A nanobody against the tRNA-binding arm of a valyl-tRNA synthetase

A surface that mixes charged, polar and hydrophobic side chains asks a binder to cover the greasy parts without leaving the polar ones short of partners. The site considered here, two helical stretches and the loop between them, posed that problem. It belongs to a Strongyloidea protein containing a valyl-tRNA synthetase tRNA-binding arm domain. However reasonable they look, all the structures and binding effects below were computed, and none was measured.

Target sequence: MTPRSMKQVTTGPRQPIAAVFKANAAITPQEQLQKKIDKIKLKLTEIAKLEERINSGDIIPLPNQVAKVNRKTEYENEIEKLTEEMEKL

Starting nanobody sequence: QVQLVESGGGLVQAGGSLRLSCAASGFTISSNSIHWYRQAPGKEREWVAAIPRSGGGTHYADSVKGRFTISRDNAKNTVYLQMNSLKPEDTAVYYCNVYARDSSGLLTPYWGQGTQVTVSS

Backbone model:
């Protein structure tokens, strides 16, 4: 199932720099999963900051802020799934 | 299962003092910020004061700064609102409020039943 990639590599360096970056920048499945994980970690960081502001009394939470905080478990579960997928690669 | 019960309200003359209590059960108040709100007849409910879970950095509405003090006793799982120099404008039902996690882990607002404060001129 890796039919044509090695043929293209053997043709040498006549590819333009943009095409080389696309061929070399093809995201591995591990890199793709890690980027998804990193985006979710940023959302968890935002949630932790918001939850701390609520618990410190700095803000009176709006309904959308409560809903944002309440997605914490969903995001934690998604990281667990993505980590398991990465371990199987 | 989370419950808040306010007490200590009553009738007092202008210039007087009252201390309200908010007794909590079903959660530990040291884990959460606790707020006082009030609602006067015909008006929207307004925020009055907050005490953070850490106990430092209490917060007050401008209308009560210097007159009201929020505090807590973690051993009794109770929050207090000391109200001094009371004015007729302070007449309202006073509520305590917490955002705490329910049995499903969702951050949920909880309110007490309220306690009436009436300040006569």
């Amino acid at each position: 199932m890796t039919p044509r990639s090695m043929k293209q590599v053997t043709t040498g360096p006549r590819q333009p720099i943009a095409a080389v970056f696309k061929a070399n920048a093809a995201i591995t499945p591990q890199e793709q999963l890690q980027k998804k994980i990193d985006k979710i970690k940023l959302k968890l960081t935002e949630i932790a900051k918001l939850e701390e502001r609520i618990n410190s009394g700095d803000i009176i939470p709006l309904p959308n802020q409560v809903a944002k905080v309440n997605r914490k478990t969903e995001y934690e579960n998604e990281i667990e799934k993505l980590t398991e997928e990465m371990e199987k690669l | 299962q989370v419950q808040l019960v306010e007490s200590g309200g009553g009738l007092v003359q202008a210039g007087g003092s009252l201390r309200l209590s908010c007794a909590a059960s079903g959660f530990t108040i040291s884990s959460n910020s606790i707020h006082w709100y009030r609602q006067a007849p015909g008006k929207e409910r307004e925020w009055v004061a907050a005490i953070p879970r850490s106990g430092g950095g209490t917060h007050y509405a401008d209308s009560v700064k210097g007159r009201f003090t929020i505090s807590r006793d973690n051993a009794k799982n109770t929050v207090y609102l000391q109200m001094n120099s009371l004015k007729p404008e302070d007449t309202a039902v006073y509520y305590c409020n917490v955002y705490a996690r329910d049995s499903s882990g969702l951050l949920t607002p909880y309110w007490g039943q309220g306690t009436q404060v009436t300040v006569s001129s």

Numbering runs sequentially along each chain, without an antibody scheme. At the start, the binder's S33 in CDR1 and P52 and R53 in CDR2 met the end of a target helix, where R53 formed a salt bridge with E52. Framework residues Y37 and W47 covered the target's I60. From CDR3, Y99, L106 and L107 lay against the target's P61, V66, V69 and N70, while R101 paired with its E51. A script chose the changes, always to the binder, and each variant was made from the running best and compared with it.

Under S33L and A50Q, predicted affinity for the target went down. S33 in CDR1 had hydrogen-bonded to the backbone of the target's I54 and N55, while A50 in CDR2 only grazed G57. The variant could not be placed reliably, but larger side chains so near the target's backbone may have crowded it. The starting design stayed.

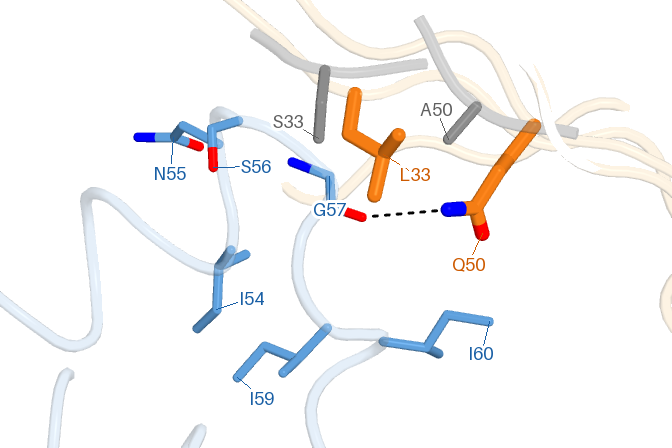
S33L and A50Q near the target's I54, N55 and G57, with old side chains in gray, new ones in orange and target residues in blue. The close-ups each come from a single predicted structure, whose polar contacts are dashed; the description keeps to bonds found in a majority of the models.

The P52R and Y99W substitutions greatly enhanced predicted affinity. P52 had rested on the target's S56, whereas R52 extended along S56, G57 and D58 and formed a salt bridge with D58. W99 kept the tyrosine's contacts with the target's P61 and V66, and its broader ring also reached I54. The binder's H35 now met I60 as well. Either the charge pair or the wider hydrophobic cover could have helped, and both changes entered the running best.

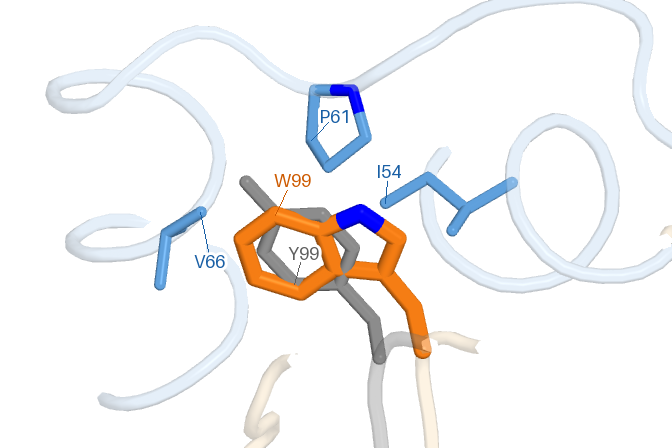
Y99W beside the target's I54, P61 and V66.

The R52Y and R53P variant's computed affinity, compared with that of the running best, was far lower. These CDR2 arginines had paired with the target's D58 and E52, and R53 had also made a backbone hydrogen bond with S56. No dependable pose emerged. Both positive charges were gone, and proline has no backbone NH to donate, which may explain why. The arginines were kept.

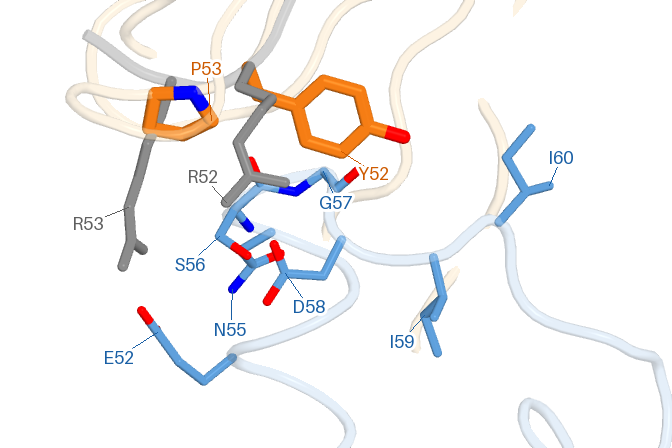
R52Y and R53P, laid onto the earlier pose, near the target's E52, S56 and D58.

For N32S and G105R, the model indicated essentially unaltered binding. In CDR1, serine brushed the target's N55 just as asparagine had. In CDR3, R105 stretched beyond N70 toward the target's T73 and E76, but touched them only lightly and formed no salt bridge. Neither change was retained.

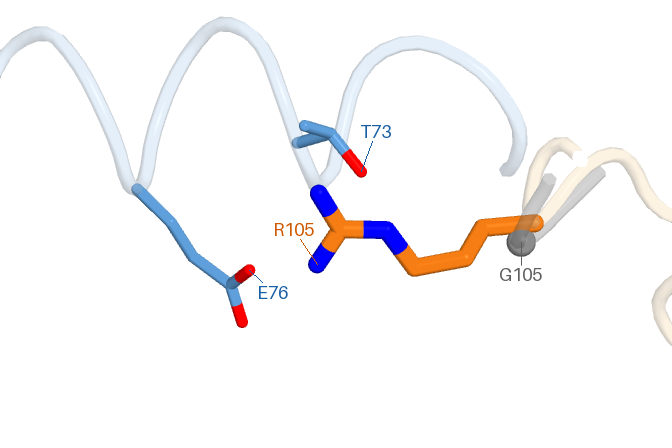
G105R near the target's T73 and E76.

Under N32F, S33G and A100K, the interface was expected to become stronger. F32 turned a glancing contact with the target's N55 into real packing, plausibly because a flat ring can lie against an amide. G33 gave up serine's hydrogen bond to I54 but kept the backbone bond with N55. K100 in CDR3, like the alanine, made no lasting contact. Elsewhere, the binder's L107 gained contact with V66 and its R52 drew away from G57. Credit could not be divided, and all three changes were carried forward.

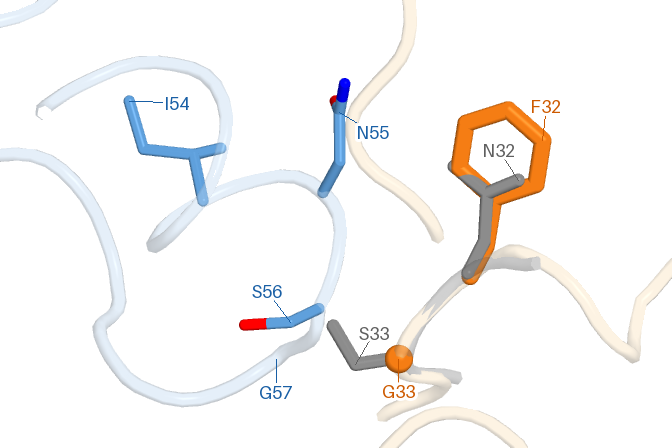
S33G and N32F beside the target's I54, N55, S56 and G57.

Under G105N and L107F, predicted affinity dropped sharply. N105 gained a hydrogen bond to the target's T73. L107 had nestled against the target's I54, V66 and V69; F107 kept the backbone bond to N70 but traded V66 for the charged E51, and the binder's F32 lost its packing against N55. A rigid ring may have suited this patch less well than a branched aliphatic chain. The variant was discarded.

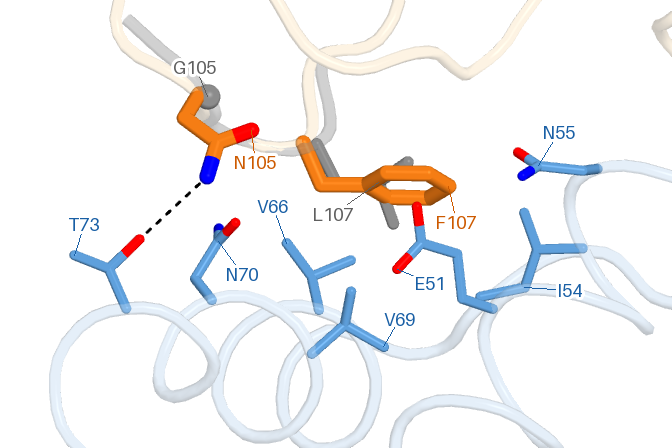
L107F and G105N among the target's E51, I54, V66, V69, N70 and T73.

The G33D and R101K substitutions severely reduced computed affinity. G33 had lain backbone to backbone with the target's N55, and R101 had both paired with E51 and hydrogen-bonded to the backbone of V69. The new complex was too uncertain to read, although a carboxylate pressed toward backbone carbonyls would be expected to fit poorly. The running best stood.

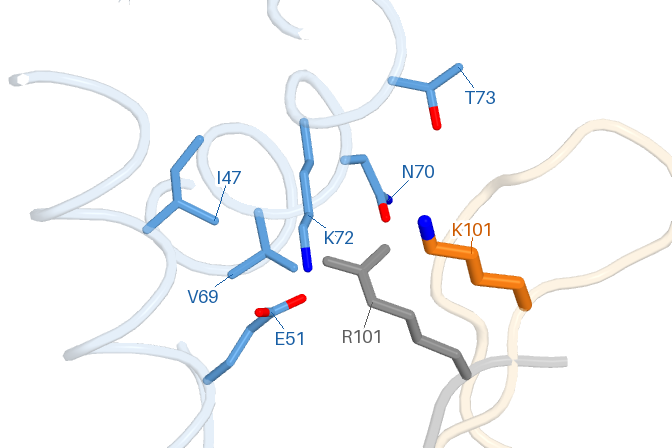
R101K near the target's E51, V69 and K72.

The variant with R53S, W99F and L107Y seemed, by prediction, to have far lower affinity than the running best. It removed the charge that had paired with the target's E52, shrank the ring over I54, P61 and V66, and put a bulky phenol where leucine had met V69. With no trustworthy pose, the loss could not be assigned to any one change, and none was kept.

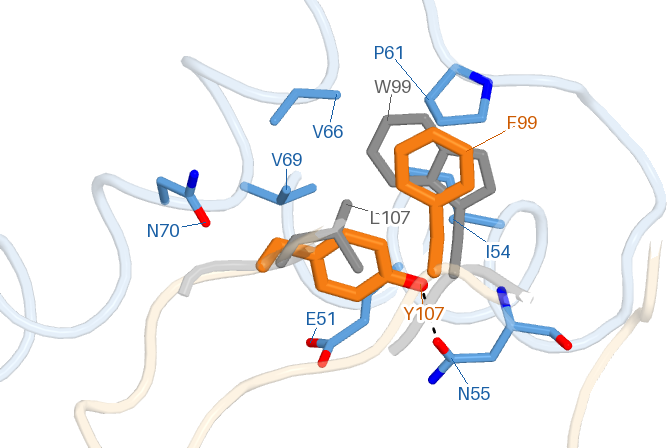
L107Y and W99F near the target's I54, P61, V66 and V69.

For G33D and W99H, the model indicated badly impaired binding. Histidine offered a smaller, more polar ring to the target's hydrophobic I54, P61 and V66, and aspartate again replaced the glycine beside N55. Neither variant containing D33 had settled into a credible pose, which cast suspicion on that residue without isolating it. Both changes were dropped.

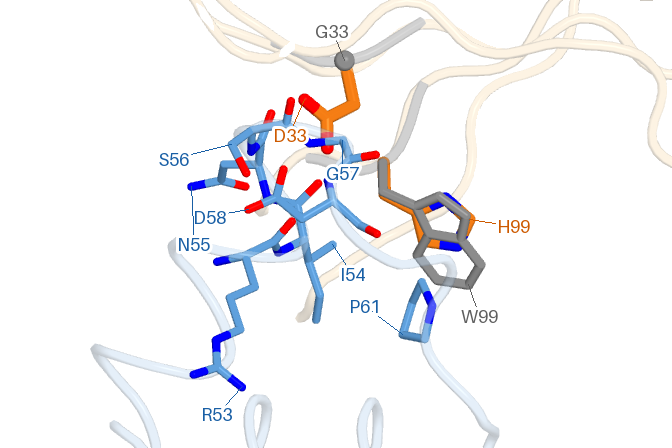
W99H and G33D, laid onto the earlier pose, near the target's I54, N55 and P61.

Under G105L and T108R, the modelled interface became stronger. L105 added only a light touch on the target's T73 to that on N70, and neither residue at CDR3 position 108 engaged the target steadily. The binder's L107 even lost contact with V66, and its R101 lost packing against E51 while keeping the salt bridge. The contacts did not explain the gain, but this variant became the running best.

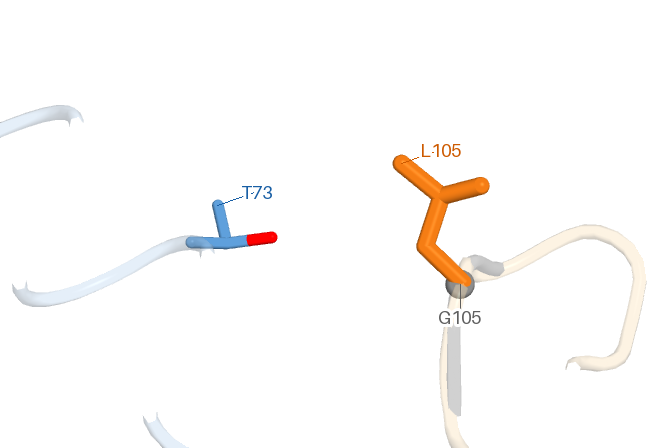
G105L beside the target's T73.

Under S31G, R101E and L106F, predicted affinity fell steeply. Position 31 in CDR1 still skimmed the target's N55, and F106 lay against N70 as leucine had. The clear difference was at 101. Arginine had paired with the target's E51 while tolerating the nearby K72; glutamate paired with K72, but faced a like charge in E51 and lost the bond to V69's backbone. That was probably a poor exchange, and the variant was set aside.

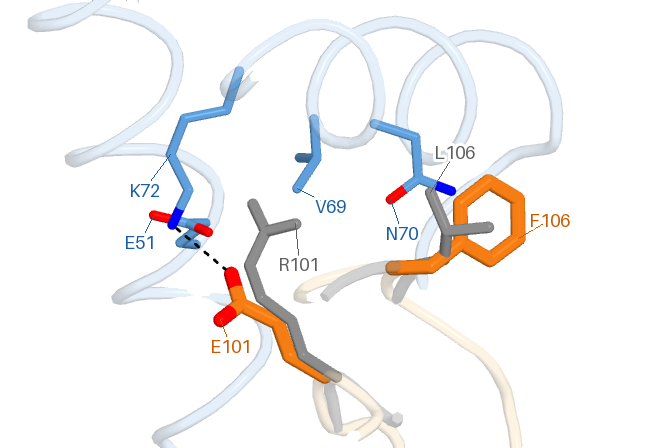
R101E and L106F near the target's E51, V69, N70 and K72.

The R52D and L106P substitutions greatly reduced expected affinity. D52 replaced the salt bridge to the target's D58 with two neighbouring negative charges. P106 kept only a faint contact with the target's N70, against which leucine had sat firmly. Repulsion and lost packing could both have contributed, and neither change survived.

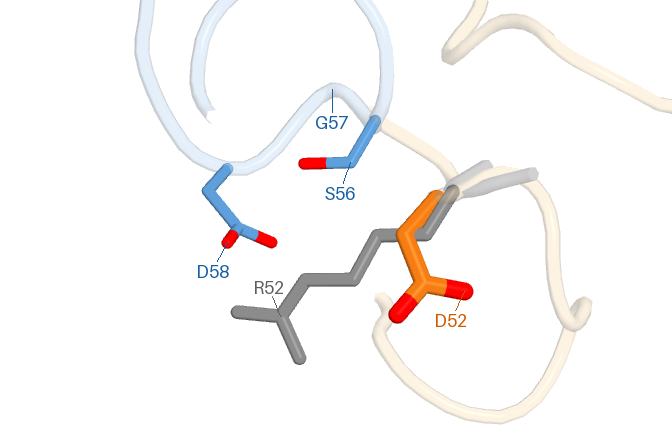
R52D near the target's S56, G57 and D58.

With G33T, R52G and L107F, computed affinity was far below that of the running best. T33 hydrogen-bonded to the target's backbone at I54, N55 and G57, and F107 preserved leucine's partners. However, G52 could not pair with D58, the binder's R53 lost its backbone bond with S56, and its W99 parted from I54. The new hydrogen bonds apparently did not repay these losses, so the variant was rejected.

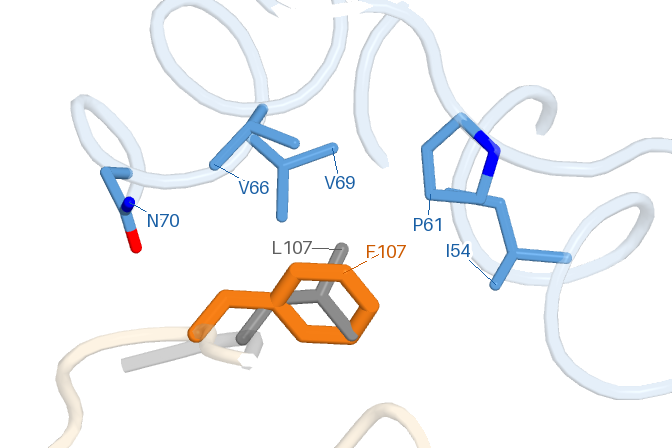
L107F among the target's I54, P61, V66, V69 and N70.

For R101Y and L107Q, the model indicated much poorer binding. Y101 lay against the target's E51 and V69, but offered E51 a neutral hydrogen bond in place of a salt bridge. Q107 gained a hydrogen bond to the target's N55 and lost contact with V69. Weaker charge pairing and a polar amide beside hydrophobic I54 were both likely costs. The running best was unchanged.

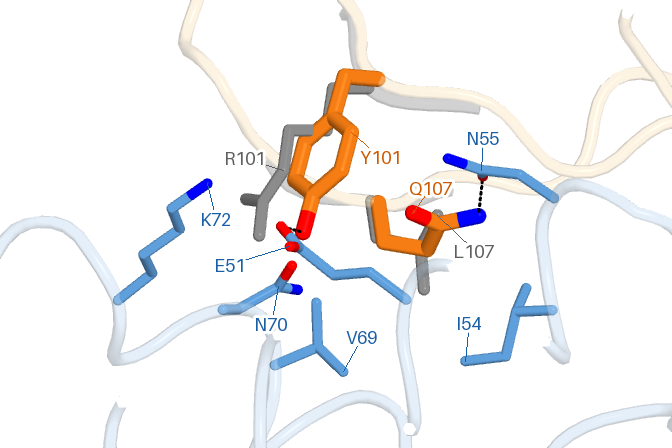
L107Q and R101Y near the target's E51, I54, N55 and V69.

Under F32L and R101K, the interface was predicted to become weaker. L32 still rested against the target's N55, and K101 still paired with E51, but the hydrogen bond to V69's backbone disappeared. Arginine's broad guanidinium group can serve two partners more readily than lysine's single amine, which may have mattered as well as the loss of the ring at 32. Neither change was adopted.

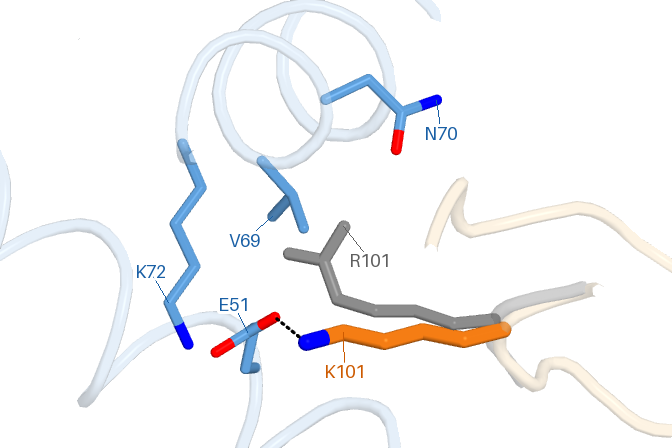
R101K beside the target's E51, V69, N70 and K72.

Under F32N and R52D, computed affinity went down. N32 made only slight contact with the target's N55, and D52 grazed S56 without pairing with D58. This time the two aspartates were not in close opposition, suggesting that losing the salt bridge could be costly even without direct repulsion, though the lost ring shared the suspicion. F32 and R52 remained.

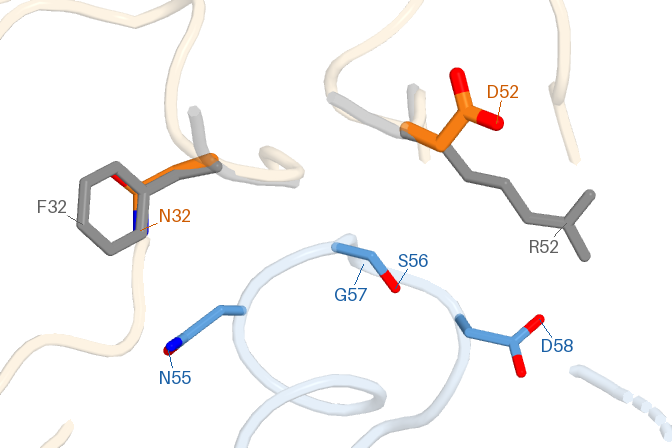
R52D and F32N near the target's N55, S56 and D58.

The R53V and W99R substitutions sharply reduced predicted affinity. The binder moved to a different pose, with V53 against the target's K88 and R99 barely reaching M86 and E87, while its H35 left I60. Removing E52's partner and offering a charge to the hydrophobic patch probably made the original site untenable. The variant went no further.

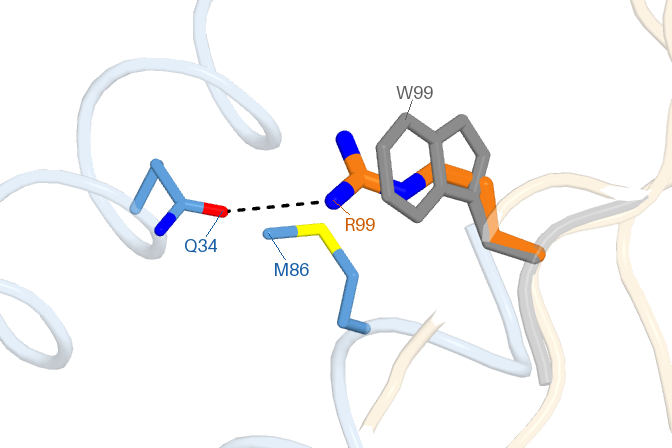
W99R, with the old binder laid onto the new pose, near the target's Q34 and M86.

The S31G, L105P and L106G variant's modelled affinity was far lower than that of the running best. Position 31 kept its faint contact with the target's N55, but P105 no longer reached T73 and G106 had no side chain to set against N70. Adjacent proline and glycine may also have altered the shape of CDR3. These changes were not kept.

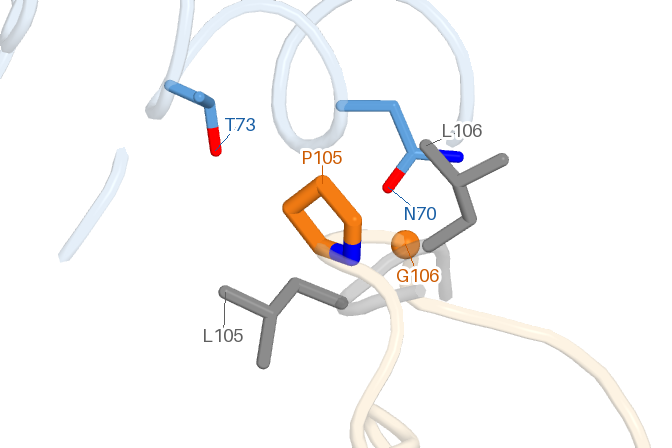
L105P and L106G near the target's N70 and T73.

The best design overall therefore carried N32F, S33G, P52R, Y99W, A100K, G105L and T108R. It was predicted to bind far better than the starting nanobody, with a confidently modelled interface.

Final nanobody sequence: QVQLVESGGGLVQAGGSLRLSCAASGFTISSFGIHWYRQAPGKEREWVAAIRRSGGGTHYADSVKGRFTISRDNAKNTVYLQMNSLKPEDTAVYYCNVWKRDSSLLLRPYWGQGTQVTVSS

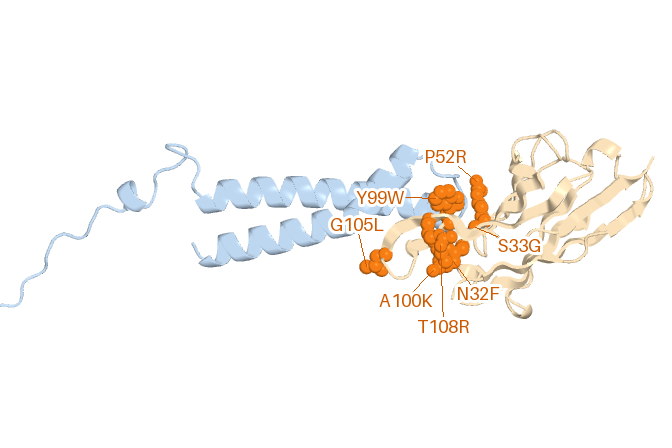
The final complex, with the target in pale blue, the binder in pale orange and side chains that differ from the start as orange spheres.

Since changes always came in groups, the preference at any one position remained an inference. The predictions favored a hydrophobic core, with the binder's W99 over the target's I54, P61 and V66, its L107 against I54 and V69, and its H35 and W47 on I60. Around that core they favored arginines at binder positions 52, 53 and 101, paired with the target's D58, E52 and E51 respectively. They also favored an aromatic ring at 32 and glycine at 33 beside the target's N55, and leucine at 106 against N70. K100, L105 and R108 came with predicted gains but had no clear role in the contacts. The predictions argued against bulk or negative charge at 33, replacing the three arginines, smaller or charged side chains at 99, aromatic or polar ones at 107, and proline or glycine at 106. Extra hydrogen bonds did not rescue variants that gave up charge pairing or hydrophobic fit.